The target is a lipoyl-binding domain-containing protein from Clostridia.

Target sequence: MAEIITMPRLGSTMKEGTIIEWLKKEGDHIDEGEELFVVETSKLTNEVESEVEGFLLKILAEAADEDADETAAIPCQSPVCIIGEKDEDISDLLEQCK

Starting nanobody, numbered sequentially along the chain: QVQLQESGGGLVQPGGSLRLSCAASGRTFSNYFVSWFRQAPGKEREFVAVAYWSGGFTFYADSVQGRFTVSRDDAKNTVYLQMNSLKPEDTAVYYCAILEVENRRLQPSYWGQGTQVTVSA

This is the structural model for those sequences.
Amino acid sequence: MAEIITMPRLGSTMKEGTIIEWLKKEGDHIDEGEELFVVETSKLTNEVESEVEGFLLKILAEAADEDADETAAIPCQSPVCIIGEKDEDISDLLEQCK
Amino acid sequence: QVQLQESGGGLVQPGGSLRLSCAASGRTFSNYFVSWFRQAPGKEREFVAVAYWSGGFTFYADSVQGRFTVSRDDAKNTVYLQMNSLKPEDTAVYYCAILEVENRRLQPSYWGQGTQVTVSA
Repeated sequence: MAEIITMPRLGSTMKEGTIIEWLKKEGDHIDEGEELFVVETSKLTNEVESEVEGFLLKILAEAADEDADETAAIPCQSPVCIIGEKDEDISDLLEQCK
Repeated sequence: QVQLQESGGGLVQPGGSLRLSCAASGRTFSNYFVSWFRQAPGKEREFVAVAYWSGGFTFYADSVQGRFTVSRDDAKNTVYLQMNSLKPEDTAVYYCAILEVENRRLQPSYWGQGTQVTVSA
């Protein structure tokens, strides 16, 4: 079953972060605890680990250029990717909206 | 609080085109899924299209694929549904909705009031 992964809040005061690198590609298998992408905030740069096992079906928020300005930052809880079963039809997300 | 306002509905002949608008206040669309649904008389509400703008993701119901297109105008905080090659079976009240992620799944959180589209000879 497909799941939406969101920008995590890495600290209690964090409101947003910039994805500077994806460590996985669409189609890759992801183990729980495996690093998905690198987030940069005003205070830190960290790898974000997946909380679920599955396949990376779609990247929703592309990594920013290294020259990107603050408009590249993504609010916490914003969707960043979709993880699900191999070759899962993304329309299954929409059936859950019924 | 977020409010959604649809507009652009009307009466059109088969084969015609309409563009629906969904304007939001209190929130931008850029980090949310925005979806169009429709409800024909005596029928259940059905999915039409969904878009997530930060990643270029769009998806359409089979019945409208190739005929309908979702787009946006960031300056106006507005999402559009371009409907081409309209058929009588497209007659319905069209709704936009903001979908939020809850427990890693999509849930409609805000709905517009709807706009009537009628396709009749």

All structures and binding outcomes here are computational estimates, and none has been measured.

Trial 1 makes R104V in CDR3 of the starting design, the first incumbent. Binder R104 packs against target E3 and V52 and forms salt bridges with E3 and E51. The variant is predicted to bind worse. Valine retains E3 packing and a backbone hydrogen bond to target I4, but loses V52 and the salt bridges, suggesting that this acidic patch suits a long, positive side chain.

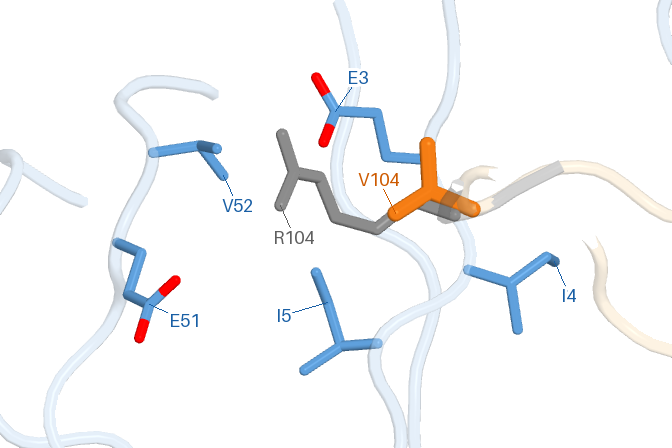
R104V near target E3, I4, E51 and V52, with the old side chain gray, the new one orange and target residues blue. Only one of the repeated predictions is pictured each time, with dashes for its possible hydrogen bonds; the description keeps to bonds found in a majority of the models.

Trial 2 tests F59Y in CDR2, where the phenylalanine rests on target S91 and L94. The substitution is predicted to be neutral and is not kept. Tyrosine hydrogen-bonds to target D89 but gives up L94, so the polar gain may offset the hydrophobic loss.

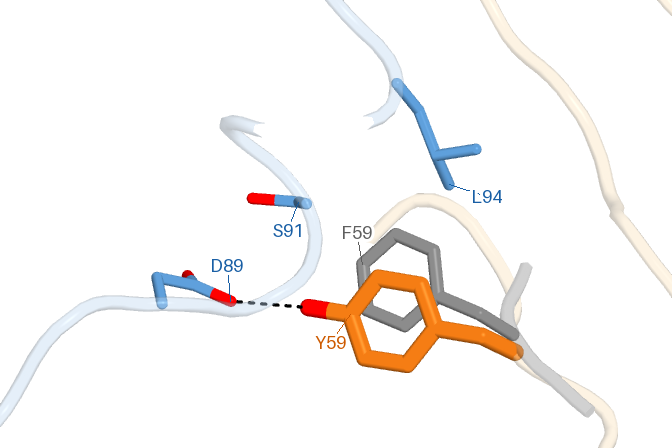
F59Y beside target D89, S91 and L94.

Trial 3 combines Y52F+L99Q. In CDR2, Y52 packs against target L60 and P79 and hydrogen-bonds to the P79 backbone; in CDR3, L99 grazes target C97. The pair is predicted to diminish binding sharply, and no reliable complex emerges. Removing the tyrosine hydroxyl could be responsible, but so could the polar glutamine.

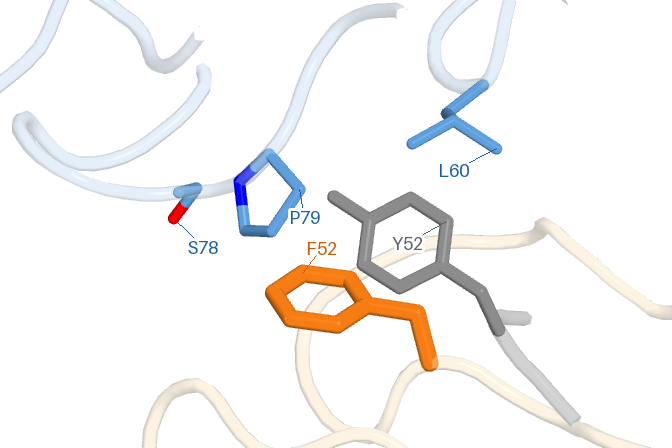
Y52F with target L60, S78 and P79.

In trial 4, Y52T+V101W replaces the same tyrosine along with a CDR3 valine that sits against target I4, T6 and P79. Predicted binding is far worse, and the binder's placement is uncertain. Threonine may be too short to substitute for the ring, and tryptophan too bulky for the valine's site.

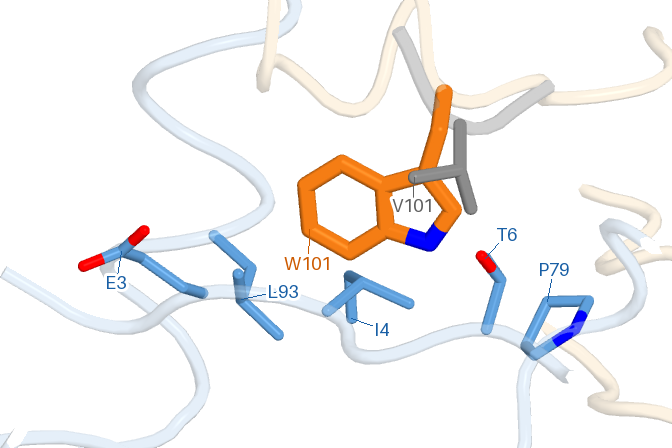
V101W laid onto the incumbent's pose, among target I4, T6 and P79.

Trial 5 introduces F33V+F57R. F33 in CDR1 covers target I4, L60 and P79, while F57 in CDR2 contacts target K58, L60 and I90. Together they are predicted to be strongly deleterious, leaving no dependable binding geometry. Both remove aromatic rings from a largely nonpolar surface, and arginine could also repel target K58, but their effects cannot be separated.

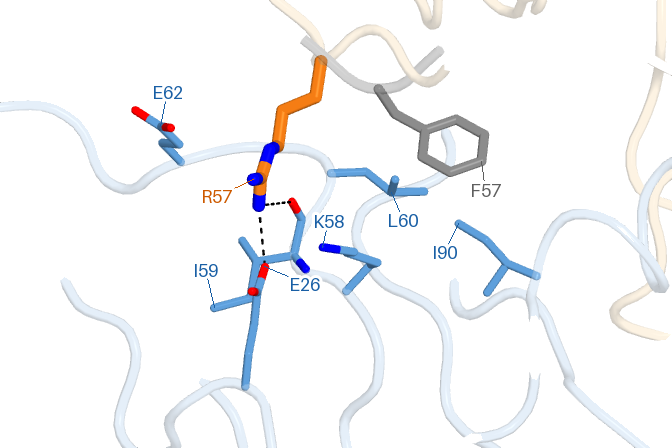
F57R near target K58, L60 and I90.

Trial 6 examines F29L+S54G. F29 in CDR1 has no persistent target contact, and S54 in CDR2 only brushes target L60. No appreciable change in binding is predicted, so the incumbent stands. Neither new residue engages the target consistently, which fits peripheral roles. Elsewhere, binder L106 gains target L94 and binder R105 leaves target Q96.

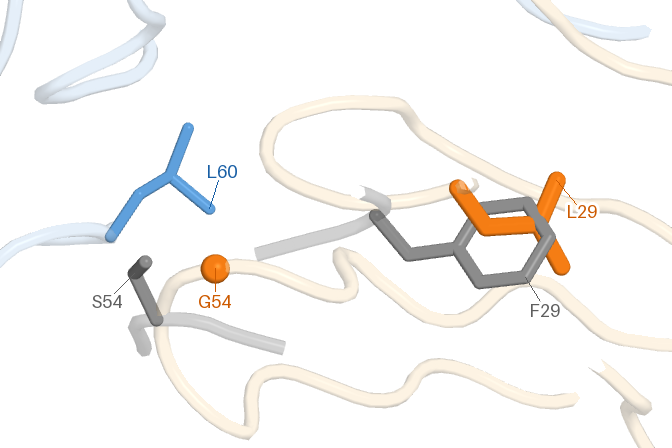
S54G and F29L, shown with target L60.

Trial 7 applies V101Q+R104I to the CDR3 residues facing target I4, T6 and P79 and the acidic E3/E51 patch, respectively. This variant is predicted to bind much worse and cannot be placed with confidence. Losing the arginine's charge probably contributes, as in trial 1, and a polar glutamine in the valine's mostly hydrophobic site may add to the cost.

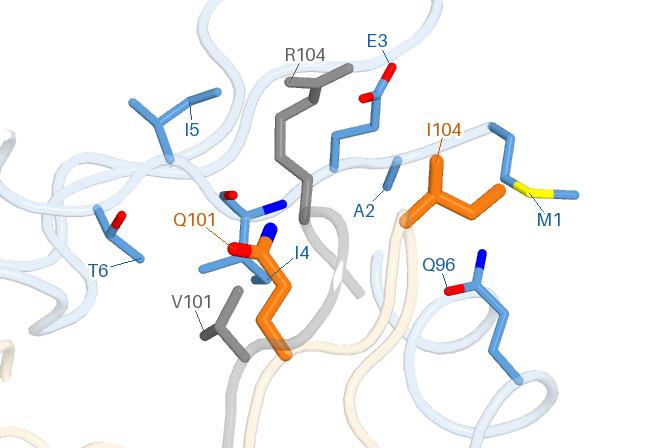
V101Q and R104I laid onto the incumbent's pose, beside target E3, I4 and T6.

Trial 8 makes V101I alone, again at the contact with target I4, T6 and P79. The predicted effect is neutral, and valine stays. Isoleucine touches the same residues, suggesting that the site accommodates a slightly larger β-branched side chain without benefiting from it.

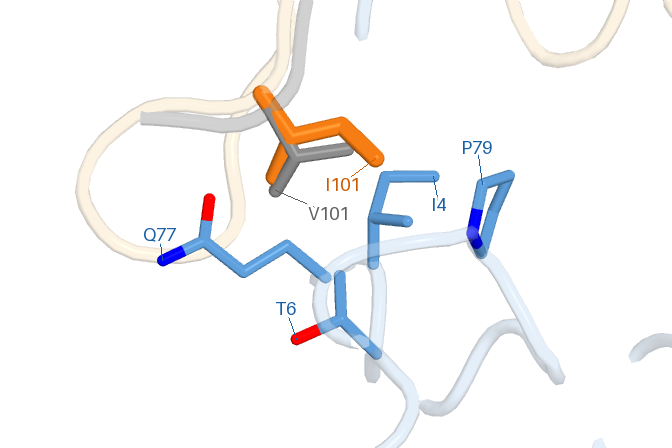
V101I against target I4, T6 and P79.

Trial 9 pairs F29S+F59L, replacing one phenylalanine with no stable target contact and another lying on target S91 and L94. The pair is predicted to boost binding and becomes the incumbent. L59 packs against target I90 and S91, and S29 lightly touches target P75 and C76. Binder S30 now meets target Q77 and S78, and binder N31 gains a backbone hydrogen bond to S78. CDR1 may settle closer to the target, or leucine may fit its site better; neither substitution is tested alone.

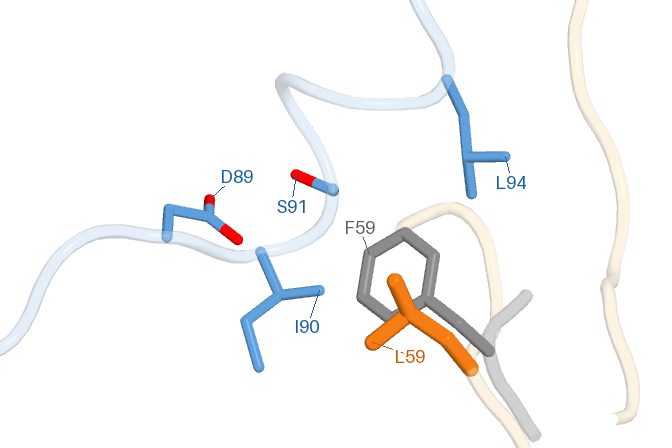
F59L beside target D89, I90, S91 and L94.

Trial 10 makes Y52G in the new incumbent, removing the side chain that lies on target L60 and P79 and hydrogen-bonds to the latter's backbone. Binding is predicted to be worse. Glycine makes no lasting contact, and the recently gained S30 and N31 interactions of the binder disappear. Binder W53 reaches target I74, apparently too little to replace the tyrosine's packing and hydrogen bond.

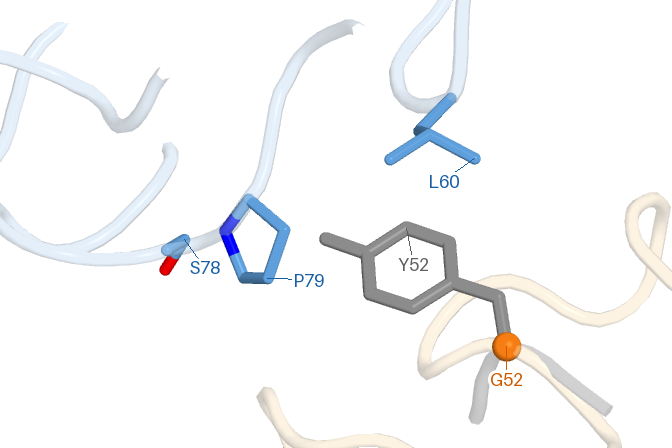
Y52G with target L60, S78 and P79.

Trial 11 uses V101A to shorten the side chain touching target I4, T6 and P79. It is predicted to diminish binding greatly. Alanine retains only P79, probably leaving the site underfilled. The recent CDR1 contacts are lost, and although binder framework residues F37 and F47 gain packing, binder E46 approaches the like-charged target E95.

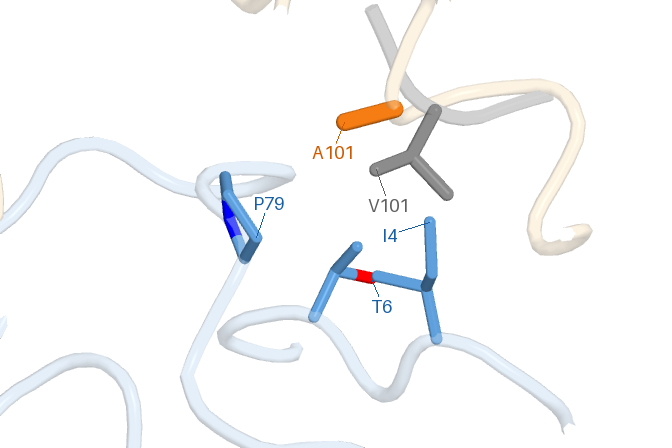
V101A facing target I4, T6 and P79.

Trial 12 tests Y52W+V101L, at two positions that share target P79 and also contact L60 and I4/T6, respectively. The combination is predicted to be highly deleterious. Tryptophan keeps P79 packing but loses L60 and the hydrogen bond, leucine loses T6, and the recent CDR1 contacts vanish. Both new residues are hydrophobic, so shape and hydrogen bonding seem to matter as well as nonpolar character.

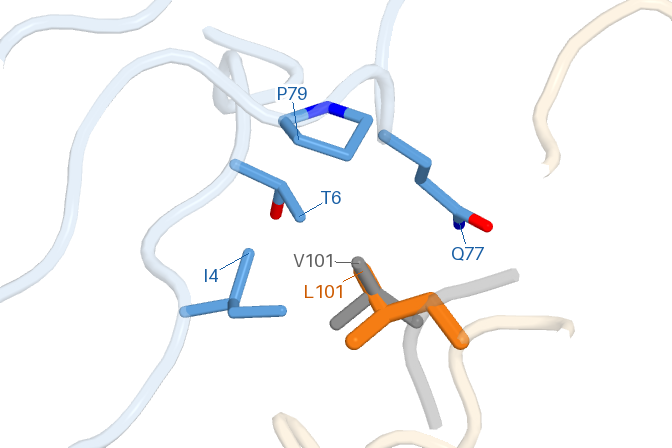
V101L near target I4, T6, Q77 and P79.

In trial 13, S30R+Y52W changes the CDR1 serine touching target Q77 and S78 and the tyrosine on target L60 and P79. The design is predicted to bind worse. R30 contacts target P75 instead, W52 again keeps only P79, and binder N31 loses its hydrogen bond. The recurring losses at position 52 suggest that tryptophan fits poorly, though arginine may share the cost.

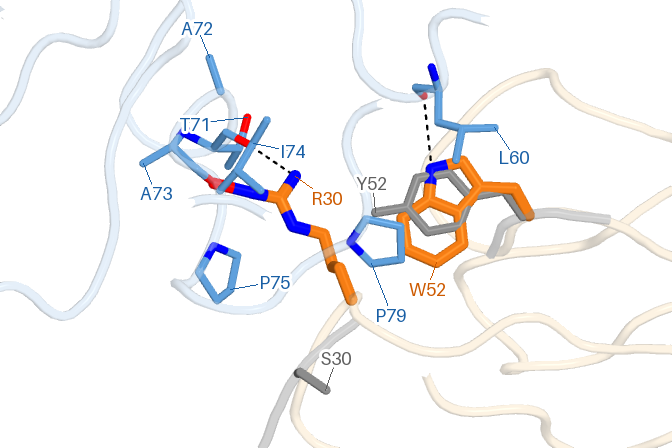
S30R and Y52W near target L60, P75 and P79, with the old binder laid onto the new pose.

Trial 14 introduces F57W+P108M. In this incumbent, F57 lies against target K58 and L60, and P108 in CDR3 against target C97. Predicted binding is essentially unchanged, and the pair is not retained. Tryptophan extends to target I90, methionine only skims C97, and binder R45 hydrogen-bonds to the C97 backbone. The gains may be balanced by the looser contact at position 108 and the loss of the recent CDR1 interactions.

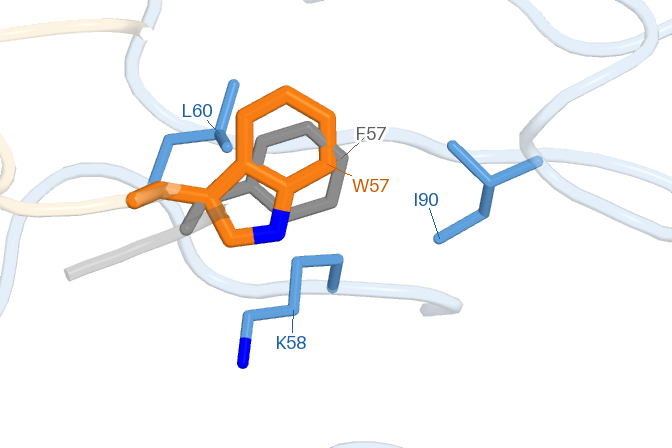
F57W with target K58, L60 and I90.

Trial 15 makes F57V, exchanging the ring on target K58 and L60 for a small branched group. The substitution is predicted to be strongly deleterious. Valine still touches both residues, and the CDR1 contacts lost here were also lost in the neutral trial 14, so the contacts alone do not explain the size of the effect. Valine may simply bury less surface than an aromatic ring.

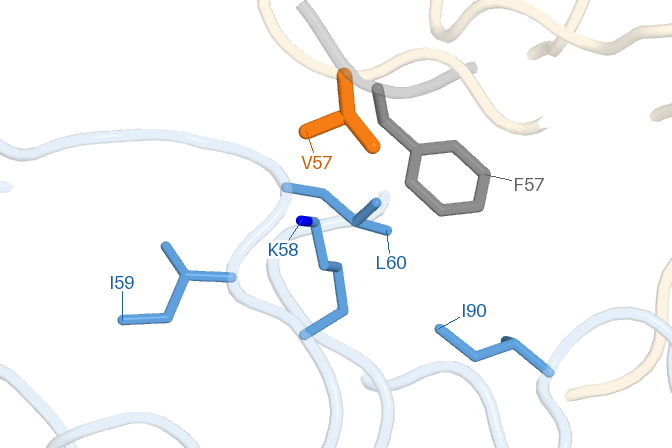
F57V beside target K58, L60 and I90.

Trial 16 makes F57Y, adding a hydroxyl to the same ring on target K58 and L60. This variant is predicted to bind better and replaces the incumbent. Tyrosine keeps both contacts and also reaches target I82 and I90, while binder L59 gains target D89 and binder L106 gains target L93. No hydrogen bond appears for the hydroxyl, so fuller packing is the likelier explanation.

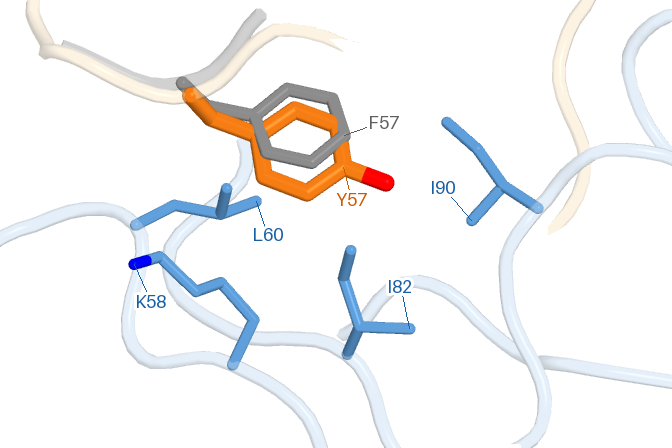
F57Y among target K58, L60, I82 and I90.

The best design overall carries F29S+F57Y+F59L. It is predicted to bind far better than the starting nanobody, with a confidently modelled interface.

Final sequence: QVQLQESGGGLVQPGGSLRLSCAASGRTSSNYFVSWFRQAPGKEREFVAVAYWSGGYTLYADSVQGRFTVSRDDAKNTVYLQMNSLKPEDTAVYYCAILEVENRRLQPSYWGQGTQVTVSA

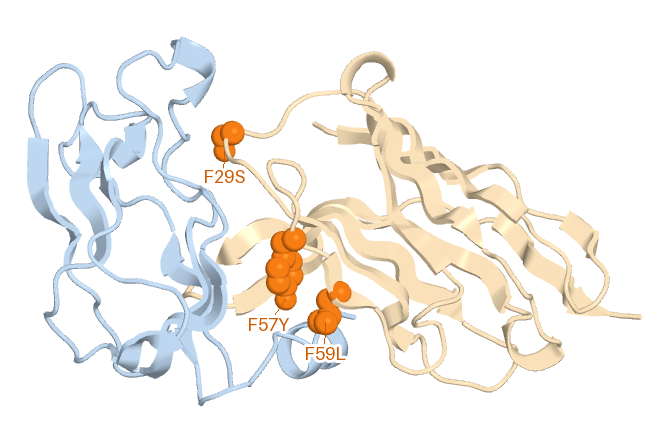
The final complex, with the target pale blue, the binder pale orange and side chains that differ from the start as orange spheres.

Against this target, the predictions favor close coverage of the nonpolar surface formed by I4, L60, P79, I82 and I90. On the binder, they favor tyrosine at 52 for packing and a hydrogen bond to the target P79 backbone, an aromatic residue at 57 (preferably tyrosine), and valine or isoleucine at 101. Arginine at 104 complements target E3 and E51. Serine at 29 and leucine at 59 are favored as a pair. Binder F33 covers target I4 and P79, and binder F47, V50 and L106 gather around target L94, although their individual contributions are untested.

The predictions argue against stripping the side chain from position 52, shrinking 57 or 101, or removing the charge at 104. Other replacements at 52, and leucine, tryptophan or glutamine at 101, also fare poorly, but are seen only alongside a second substitution.